# Refining a nanobody against a RidA family protein

The target was a RidA family protein from Actinomycetes: MPAVSDGGVAAVGCVAGADVAQVEQAYLNIATALAGIGGSFDDVAKLTIYVVDWTPDKMALLGEGVTRAVAKLGVDPVKPITLLGVAALGEPDLLVEVEATAVLDAA

The starting binder was this nanobody: QVQLQESGGGLVQAGGSLRLSCAASGSISSIFAMGWYRQAPGKQREFVAISSEDLSAEAGSVKGRFTISRDNAKNTVYLQMNSLEPEDTAVYYCNVRSLIEKYWGQGTQVTVSA

A model of the two together, with the target as the first chain:
């Protein structure tokens, strides 16, 4: 496995932070997508969370990422969750993926 | 089985302060987050604050006036409410979540008089 610091950018401290940052960004991306179709995070009925190499101690990282997103969005983060540990996601550097299922009123 | 015990609500004049607490007891194998919500008469439940193990966040409407804190050893979360205003009048609910379990408290009434 090659070192991550090729090109002068060190990513060594990002492994735990990358999980947290990816959780945060996934929540932010969901909010943006919903706003684009006239909804909000409050319309979310459930979340499905995929975590590469899940272990129970990563629950704290999930909570931290969610808390960062809430600090930016001010929304209710409490939704029904299905969480799955996976071996990999569609890109090598993806560590977390969050999918939302929302129910919006038809126009 | 998880039990939530809320306390600290009451009647206070505008500009005053209250501190709410919520202690969780029972069998919790893993806690995702603890937090506070409120519901004023005739309004929908509103998010107030959330605490994870290492971070806390407050809703934009109360940021700067309310602070959540947490004692992880005792599974207890606190909500310090300063500079209270009449619009803060509501029933405040504690919430505790793990991956597969969610628990709500019975609520504690906070009333802020002008």
């Amino acid at each position: 496995m090659p070192a991550v610091s090729d090109g002068g950018v060190a990513a060594v401290g990002c492994v735990a932070g990358a999980d947290v940052a990816q959780v945060e960004q996934a929540y932010l991306n969901i909010a943006t997508a919903l706003a684009g179709i006239g909804g909000s995070f409050d319309d979310v009925a459930k979340l499905t969370i995929y975590v590469v190499d899940w272990t129970p101690d990563k629950m704290a990282l999930l909570g931290e990422g969610v808390t960062r997103a809430v600090a930016k969005l001010g929304v209710d983060p409490v939704k029904p969750i299905t969480l799955l540990g996976v071996a990999a996601l569609g890109e090598p550097d993806l560590l977390v993926e969050v999918e939302a299922t929302a129910v919006l009123d038809a126009a | 089985q998880v039990q939530l015990q809320e306390s600290g609500g009451g009647l206070v004049q505008a500009g005053g302060s209250l501190r709410l607490s919520c202690a969780a007891s029972g069998s919790i194998s893993s806690i995702f987050a603890m937090g506070w919500y409120r519901q004023a008469p005739g309004k929908q439940r509103e998010f107030v604050a959330i605490s994870s193990e290492d971070l806390s966040a407050e809703a934009g409407s109360v940021k700067g006036r309310f602070t959540i804190s947490r004692d992880n050893a005792k599974n207890t979360v606190y909500l310090q409410m300063n500079s209270l205003e009449p619009e803060d009048t509501a029933v405040y609910y504690c919430n505790v979540r793990s991956l597969i379990e969610k628990y709500w408290g019975q609520g504690t009434q906070v009333t802020v008089s002008a």

All structures and shifts in binding described here were computed, not measured. Numbering runs sequentially along each chain.

The nanobody sat along a target helix and the loop following it. Its CDR2 residues Ile50, Ser52, Leu55 and Ala57 lined the helix, with Asp54 near the target's similarly charged Glu64. Framework residues Tyr37, Arg45 and Phe47 gathered around target Asp76 in the loop. Phe32 of CDR1 and Leu99 of CDR3 met target Met59, while Arg97 reached target Val78 and Lys79.

## 1. Ala57→Met

Ala57→Met in CDR2 gave a predicted loss. Alanine had rested against target Val70 and Ala71. Methionine may have been too long for that spot, but the variant could not be placed reliably.

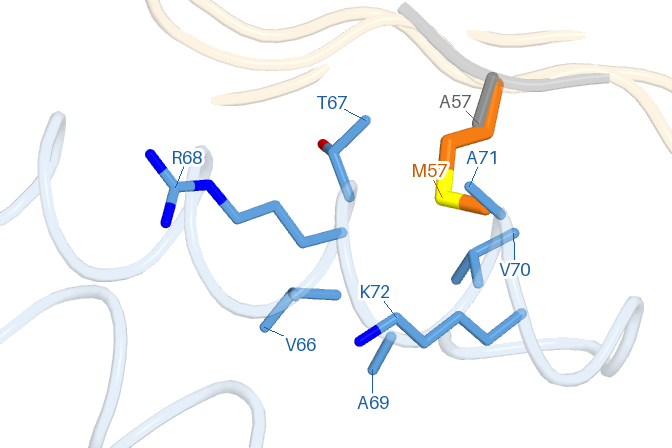
Ala57→Met overlaid on the earlier pose, with the old side chain gray, the new one orange and target residues, including Val70 and Ala71, blue. The close-ups each come from a single predicted structure, whose polar contacts are dashed; the text counts only contacts that most of the models share.

## 2. Phe32→Thr + Ala33→Leu

The predicted effect of Phe32→Thr + Ala33→Leu in CDR1 was positive, and both changes were kept. Phenylalanine had covered target Met59 and Gly63, whereas threonine met Met59 and Ala60. Leu33 reached target Gly63, where alanine had made no lasting contact, and binder Ser52 left it. Moving bulk along the loop may have better covered the helix at this glycine, though neither change was tested alone.

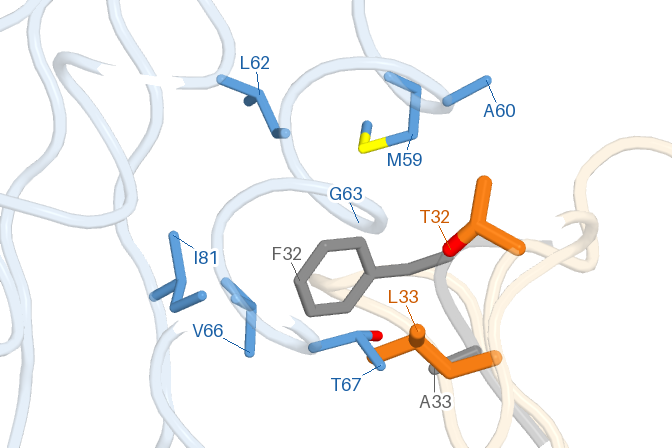
Phe32→Thr + Ala33→Leu beside target Met59, Ala60 and Gly63.

## 3. Leu33→Phe + Ser52→Arg + Leu55→Lys + Ile100→Leu

These four changes brought a large predicted loss. Binder residues 33, 52 and 55 had lain against the target helix between Gly63 and Arg68. Larger side chains could have crowded it, but without a dependable pose the cause stayed open.

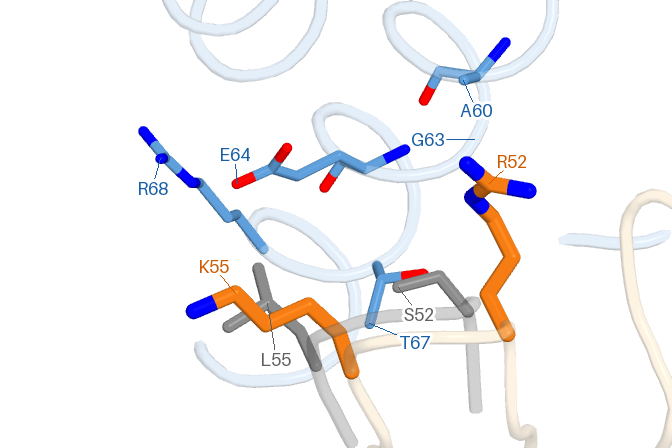
Ser52→Arg + Leu55→Lys with target Glu64, Thr67 and Arg68.

## 4. Leu33→Gln

Leu33→Gln had a negative predicted effect. Glutamine preserved leucine's contact with target Gly63 and added hydrogen bonds to that residue's backbone and to target Thr67. Those bonds perhaps failed to repay the cost of taking an amide out of water.

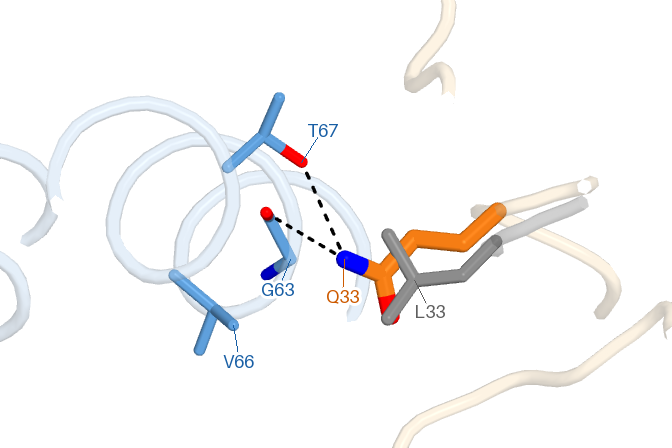
Leu33→Gln beside target Gly63, Val66 and Thr67.

## 5. Leu55→Thr

Leu55→Thr in CDR2 produced a large predicted gain and became the best design so far. Leucine had leaned on target Glu64, Thr67 and Arg68. Threonine held the latter two and hydrogen-bonded to Glu64, while binder Ile50 eased off target Val70. Either the hydroxyl or the more compact shape could have helped.

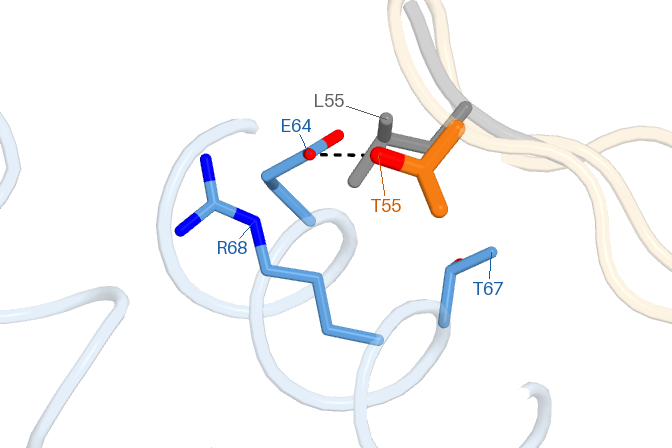
Leu55→Thr with target Glu64, Thr67 and Arg68.

## 6. Leu33→Tyr + Ile50→Leu + Thr55→Val + Ser98→Arg

A large predicted loss followed this combination. Tyr33 added target Val66 and Leu50 settled against target Pro77, but Val55 lacked threonine's hydrogen bond, and Arg98 only grazed target Met59, which serine had contacted. Binder Leu99 also replaced Ile100 against target Leu83. No single change could be blamed.

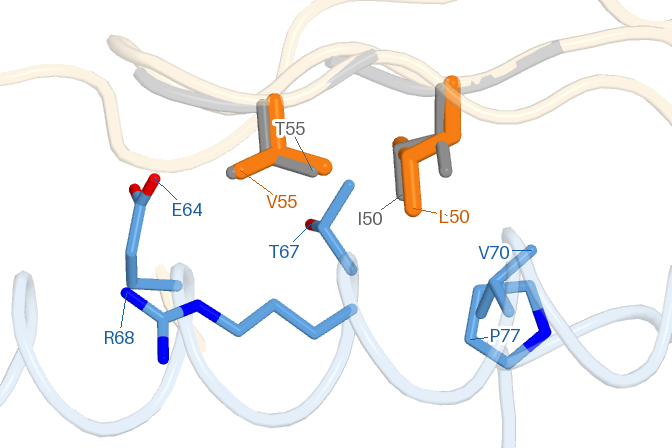
Thr55→Val + Ile50→Leu with target Glu64, Thr67, Val70 and Pro77.

## 7. Ser52→Asn

For Ser52→Asn in CDR2, the predicted effect was strongly negative. Serine had touched target Glu64 and Thr67, hydrogen-bonding to the former. Asparagine retained a bond to Glu64 but traded Thr67 for target Gly63, suggesting that the larger amide fitted poorly so close to the helix.

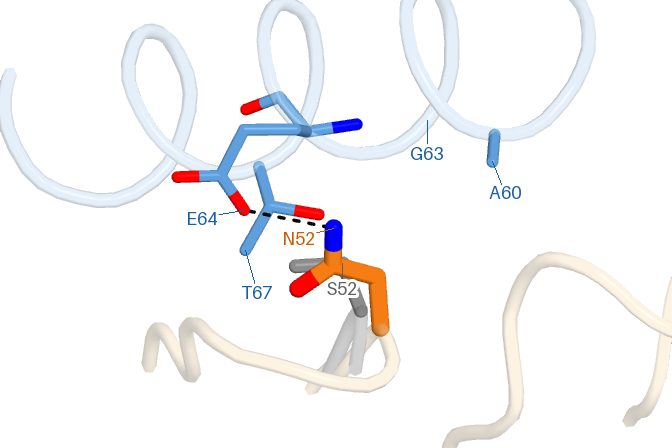
Ser52→Asn beside target Gly63, Glu64 and Thr67.

## 8. Leu99→Ile

Leu99→Ile in CDR3 led to a predicted loss. Leucine had reached a hydrophobic patch of target Met59, Leu62, Val66 and Ile81. Isoleucine kept only Met59, and binder Arg97 lost target Val78. Branching nearer the backbone apparently limited its reach.

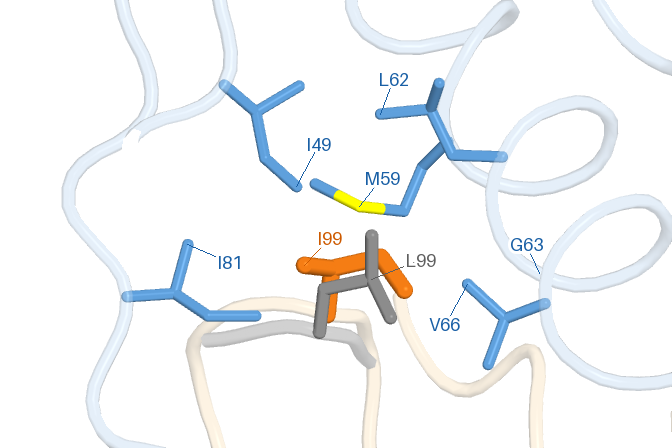
Leu99→Ile with target Met59, Leu62, Val66 and Ile81.

## 9. Ile28→Thr + Asp54→Ser

Ile28→Thr + Asp54→Ser left predicted binding essentially unchanged and was not kept. Neither residue at CDR1 position 28 engaged the target consistently. Ser54 replaced a like-charge pairing with target Glu64 by a hydrogen bond, which looked favorable, so the contacts did not explain the flat result.

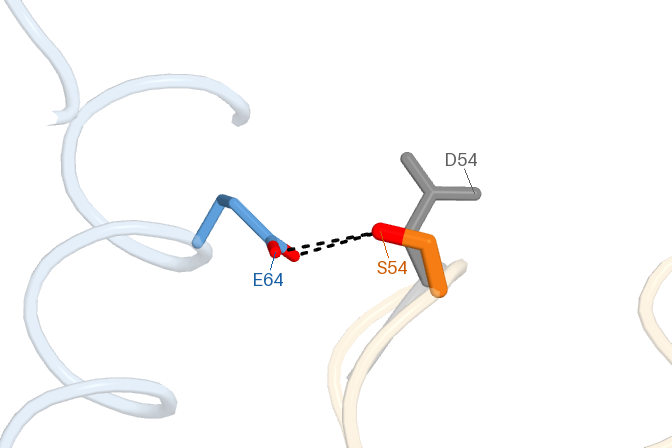
Asp54→Ser beside target Glu64.

## 10. Ser51→Arg + Ser52→Asp + Arg97→Ser + Ile100→Thr

This variant registered a predicted loss. Asp52 bonded to the backbone of target Glu64 but placed a negative charge beside its carboxylate, and binder Thr55 lost its bond there. Ser97 gave up target Val78, and Thr100 gave up target Met59. Repulsion and thinner packing may have outweighed binder Lys102's new contacts with target Val78 and Lys79.

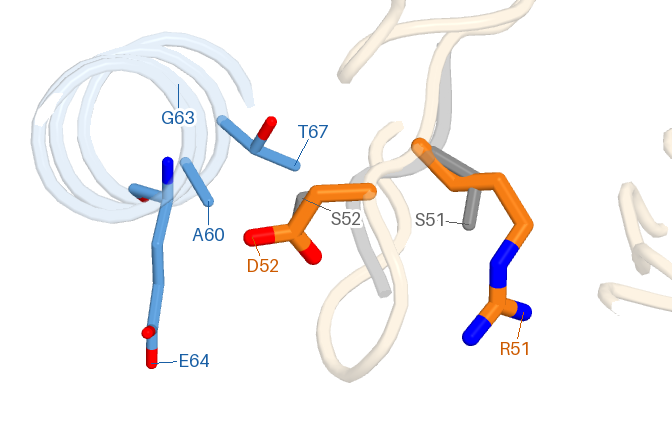
Ser52→Asp + Ser51→Arg near target Glu64 and Thr67.

## 11. Asp54→Ser + Ser56→Pro + Arg97→Gln + Lys102→Gly

Together these changes yielded a predicted gain, and all four were carried forward. Ser54 again exchanged repulsion for a hydrogen bond to target Glu64. Gln97 kept arginine's contact with target Val78, Pro56 stayed at the interface's edge, and position 102 remained clear of it. Proline may have stiffened CDR2, but the credit could not be assigned, particularly as Ser54 had brought no gain in variant 9.

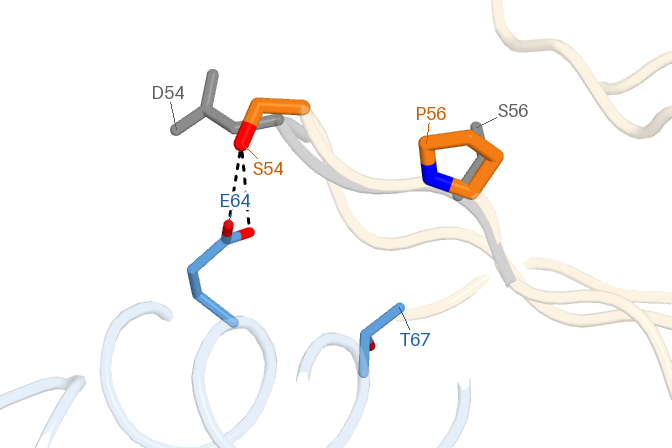
Asp54→Ser + Ser56→Pro with target Glu64 and Thr67.

## 12. Ser52→Gln

The predicted effect of Ser52→Gln was negative. Glutamine hydrogen-bonded to the backbone of target Ala60 instead of to Glu64. Binder Ser54 also lost its bond to Glu64, and Thr55 slipped off target Arg68. As with asparagine, extra length seemed to disturb the fit of CDR2.

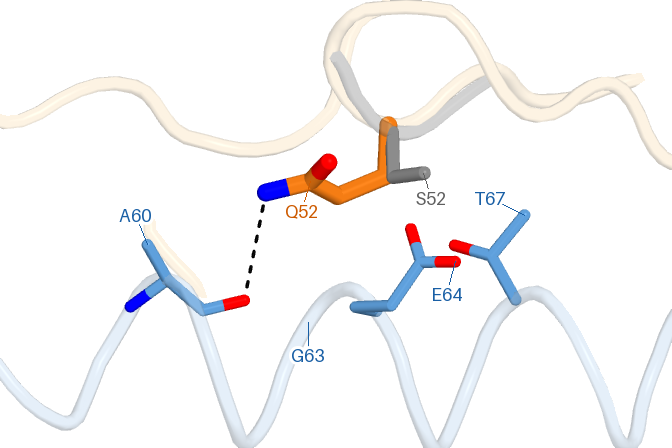
Ser52→Gln beside target Ala60, Gly63, Glu64 and Thr67.

## 13. Glu58→Tyr + Ser98→Glu + Leu99→Ile + Ile100→Asp

Here the predicted loss was large. Ile100 had covered target Met59, Ile81 and Leu83, whereas aspartate merely brushed Ile81. Ile99 lost target Leu62, Glu98 found no regular partner, and Tyr58 remained peripheral. Stripping nonpolar cover from this patch was a plausible cause, although binder Gly60 and Lys63 also lost bonds to the target backbone.

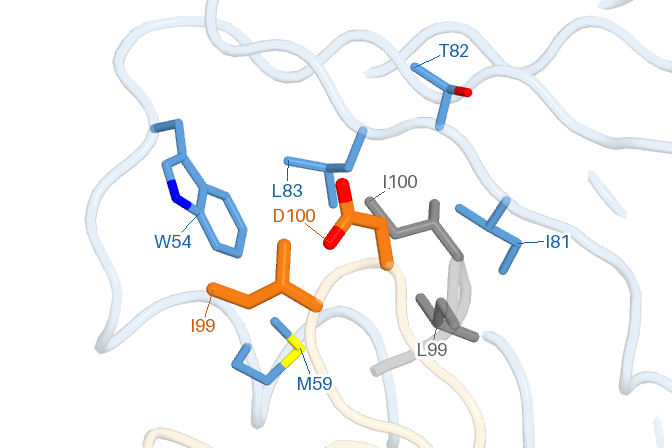
Leu99→Ile + Ile100→Asp near target Met59, Ile81 and Leu83, with the old binder overlaid on the new pose.

## 14. Leu33→Ile + Ser52→Pro + Pro56→Tyr + Ala57→Lys

This set had a strongly negative predicted effect. No trustworthy pose emerged, leaving only chemical inference. Proline could not have donated Ser52's hydrogen bond to target Glu64, and lysine put a long, charged chain where alanine had met target Val70 and Ala71.

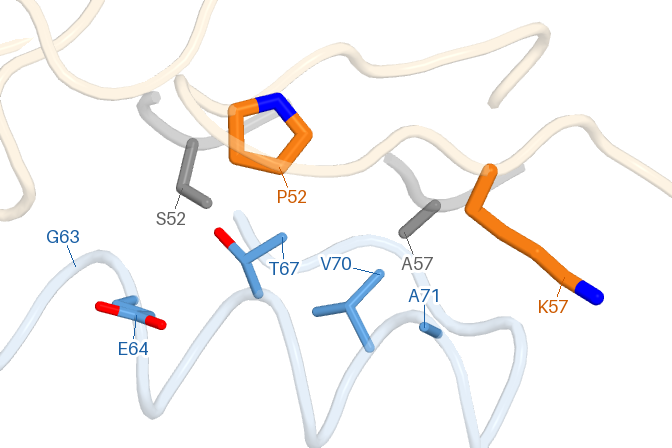
Ser52→Pro + Ala57→Lys with target Glu64, Val70 and Ala71.

## 15. Ser51→Ala + Ala59→Thr + Ser98→Phe + Ile100→Glu

The result of these changes was a predicted loss. Binder Thr59 gained a bond to the backbone of target Gly74 as binder Gly60 lost one, and Phe98 made no stable contact. Glu100 surrendered isoleucine's packing against target Met59, Ile81 and Leu83, again suggesting, without isolating it, that an acid suited this patch poorly.

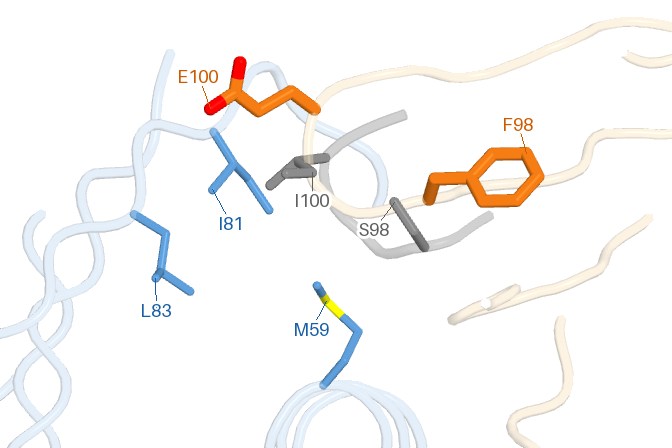
Ile100→Glu + Ser98→Phe near target Met59, Ile81 and Leu83.

## 16. Thr55→Val

Thr55→Val was about neutral for predicted binding, so threonine stayed. Valine touched target Glu64, Thr67 and Arg68, although the hydrogen bonds from binder positions 55 and 52 disappeared. Since valine and threonine are nearly the same shape, the earlier gain over leucine probably owed more to compactness than to the hydroxyl.

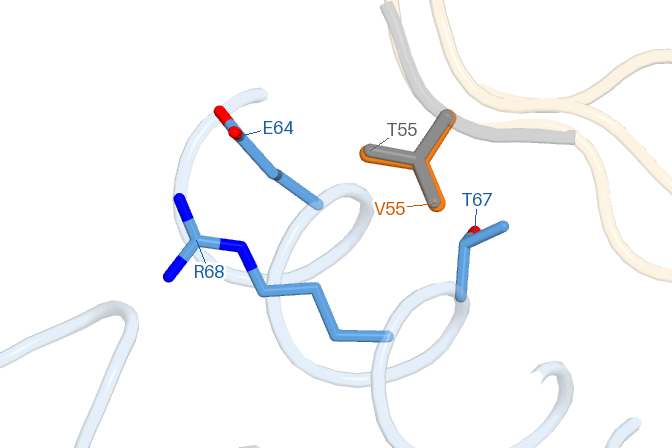
Thr55→Val with target Glu64, Thr67 and Arg68.

## The final design and what the target wants

Variant 11 was the best overall, with a confidently modelled interface and a large predicted gain over the start. It carried Phe32→Thr + Ala33→Leu + Asp54→Ser + Leu55→Thr + Ser56→Pro + Arg97→Gln + Lys102→Gly.

Its sequence was: QVQLQESGGGLVQAGGSLRLSCAASGSISSITLMGWYRQAPGKQREFVAISSESTPAEAGSVKGRFTISRDNAKNTVYLQMNSLEPEDTAVYYCNVQSLIEGYWGQGTQVTVSA

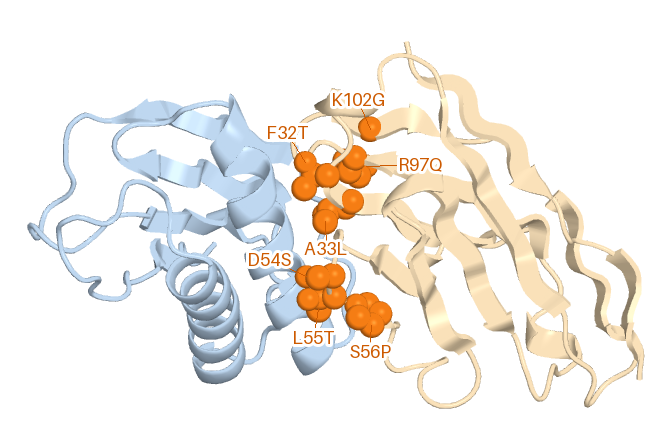
The final complex, with the target pale blue, the binder pale orange and side chains that differ from the start as orange spheres.

Along the target helix, the predictions favored small CDR2 side chains: serine at 52, threonine or valine at 55, and alanine at 57. In CDR1 they favored Thr32 paired with Leu33. The target's hydrophobic patch around Met59, Leu62, Ile81 and Leu83 was best served by binder Leu99 and, on evidence from combined changes only, Ile100. Framework Tyr37 and Phe47, never varied, held the target loop around Asp76.

The predictions argued against enlarging binder positions 52 or 57, glutamine at 33 and isoleucine at 99, and more tentatively against acids at 52 or 100. Overall, they favored a close fit in shape over additional hydrogen bonds.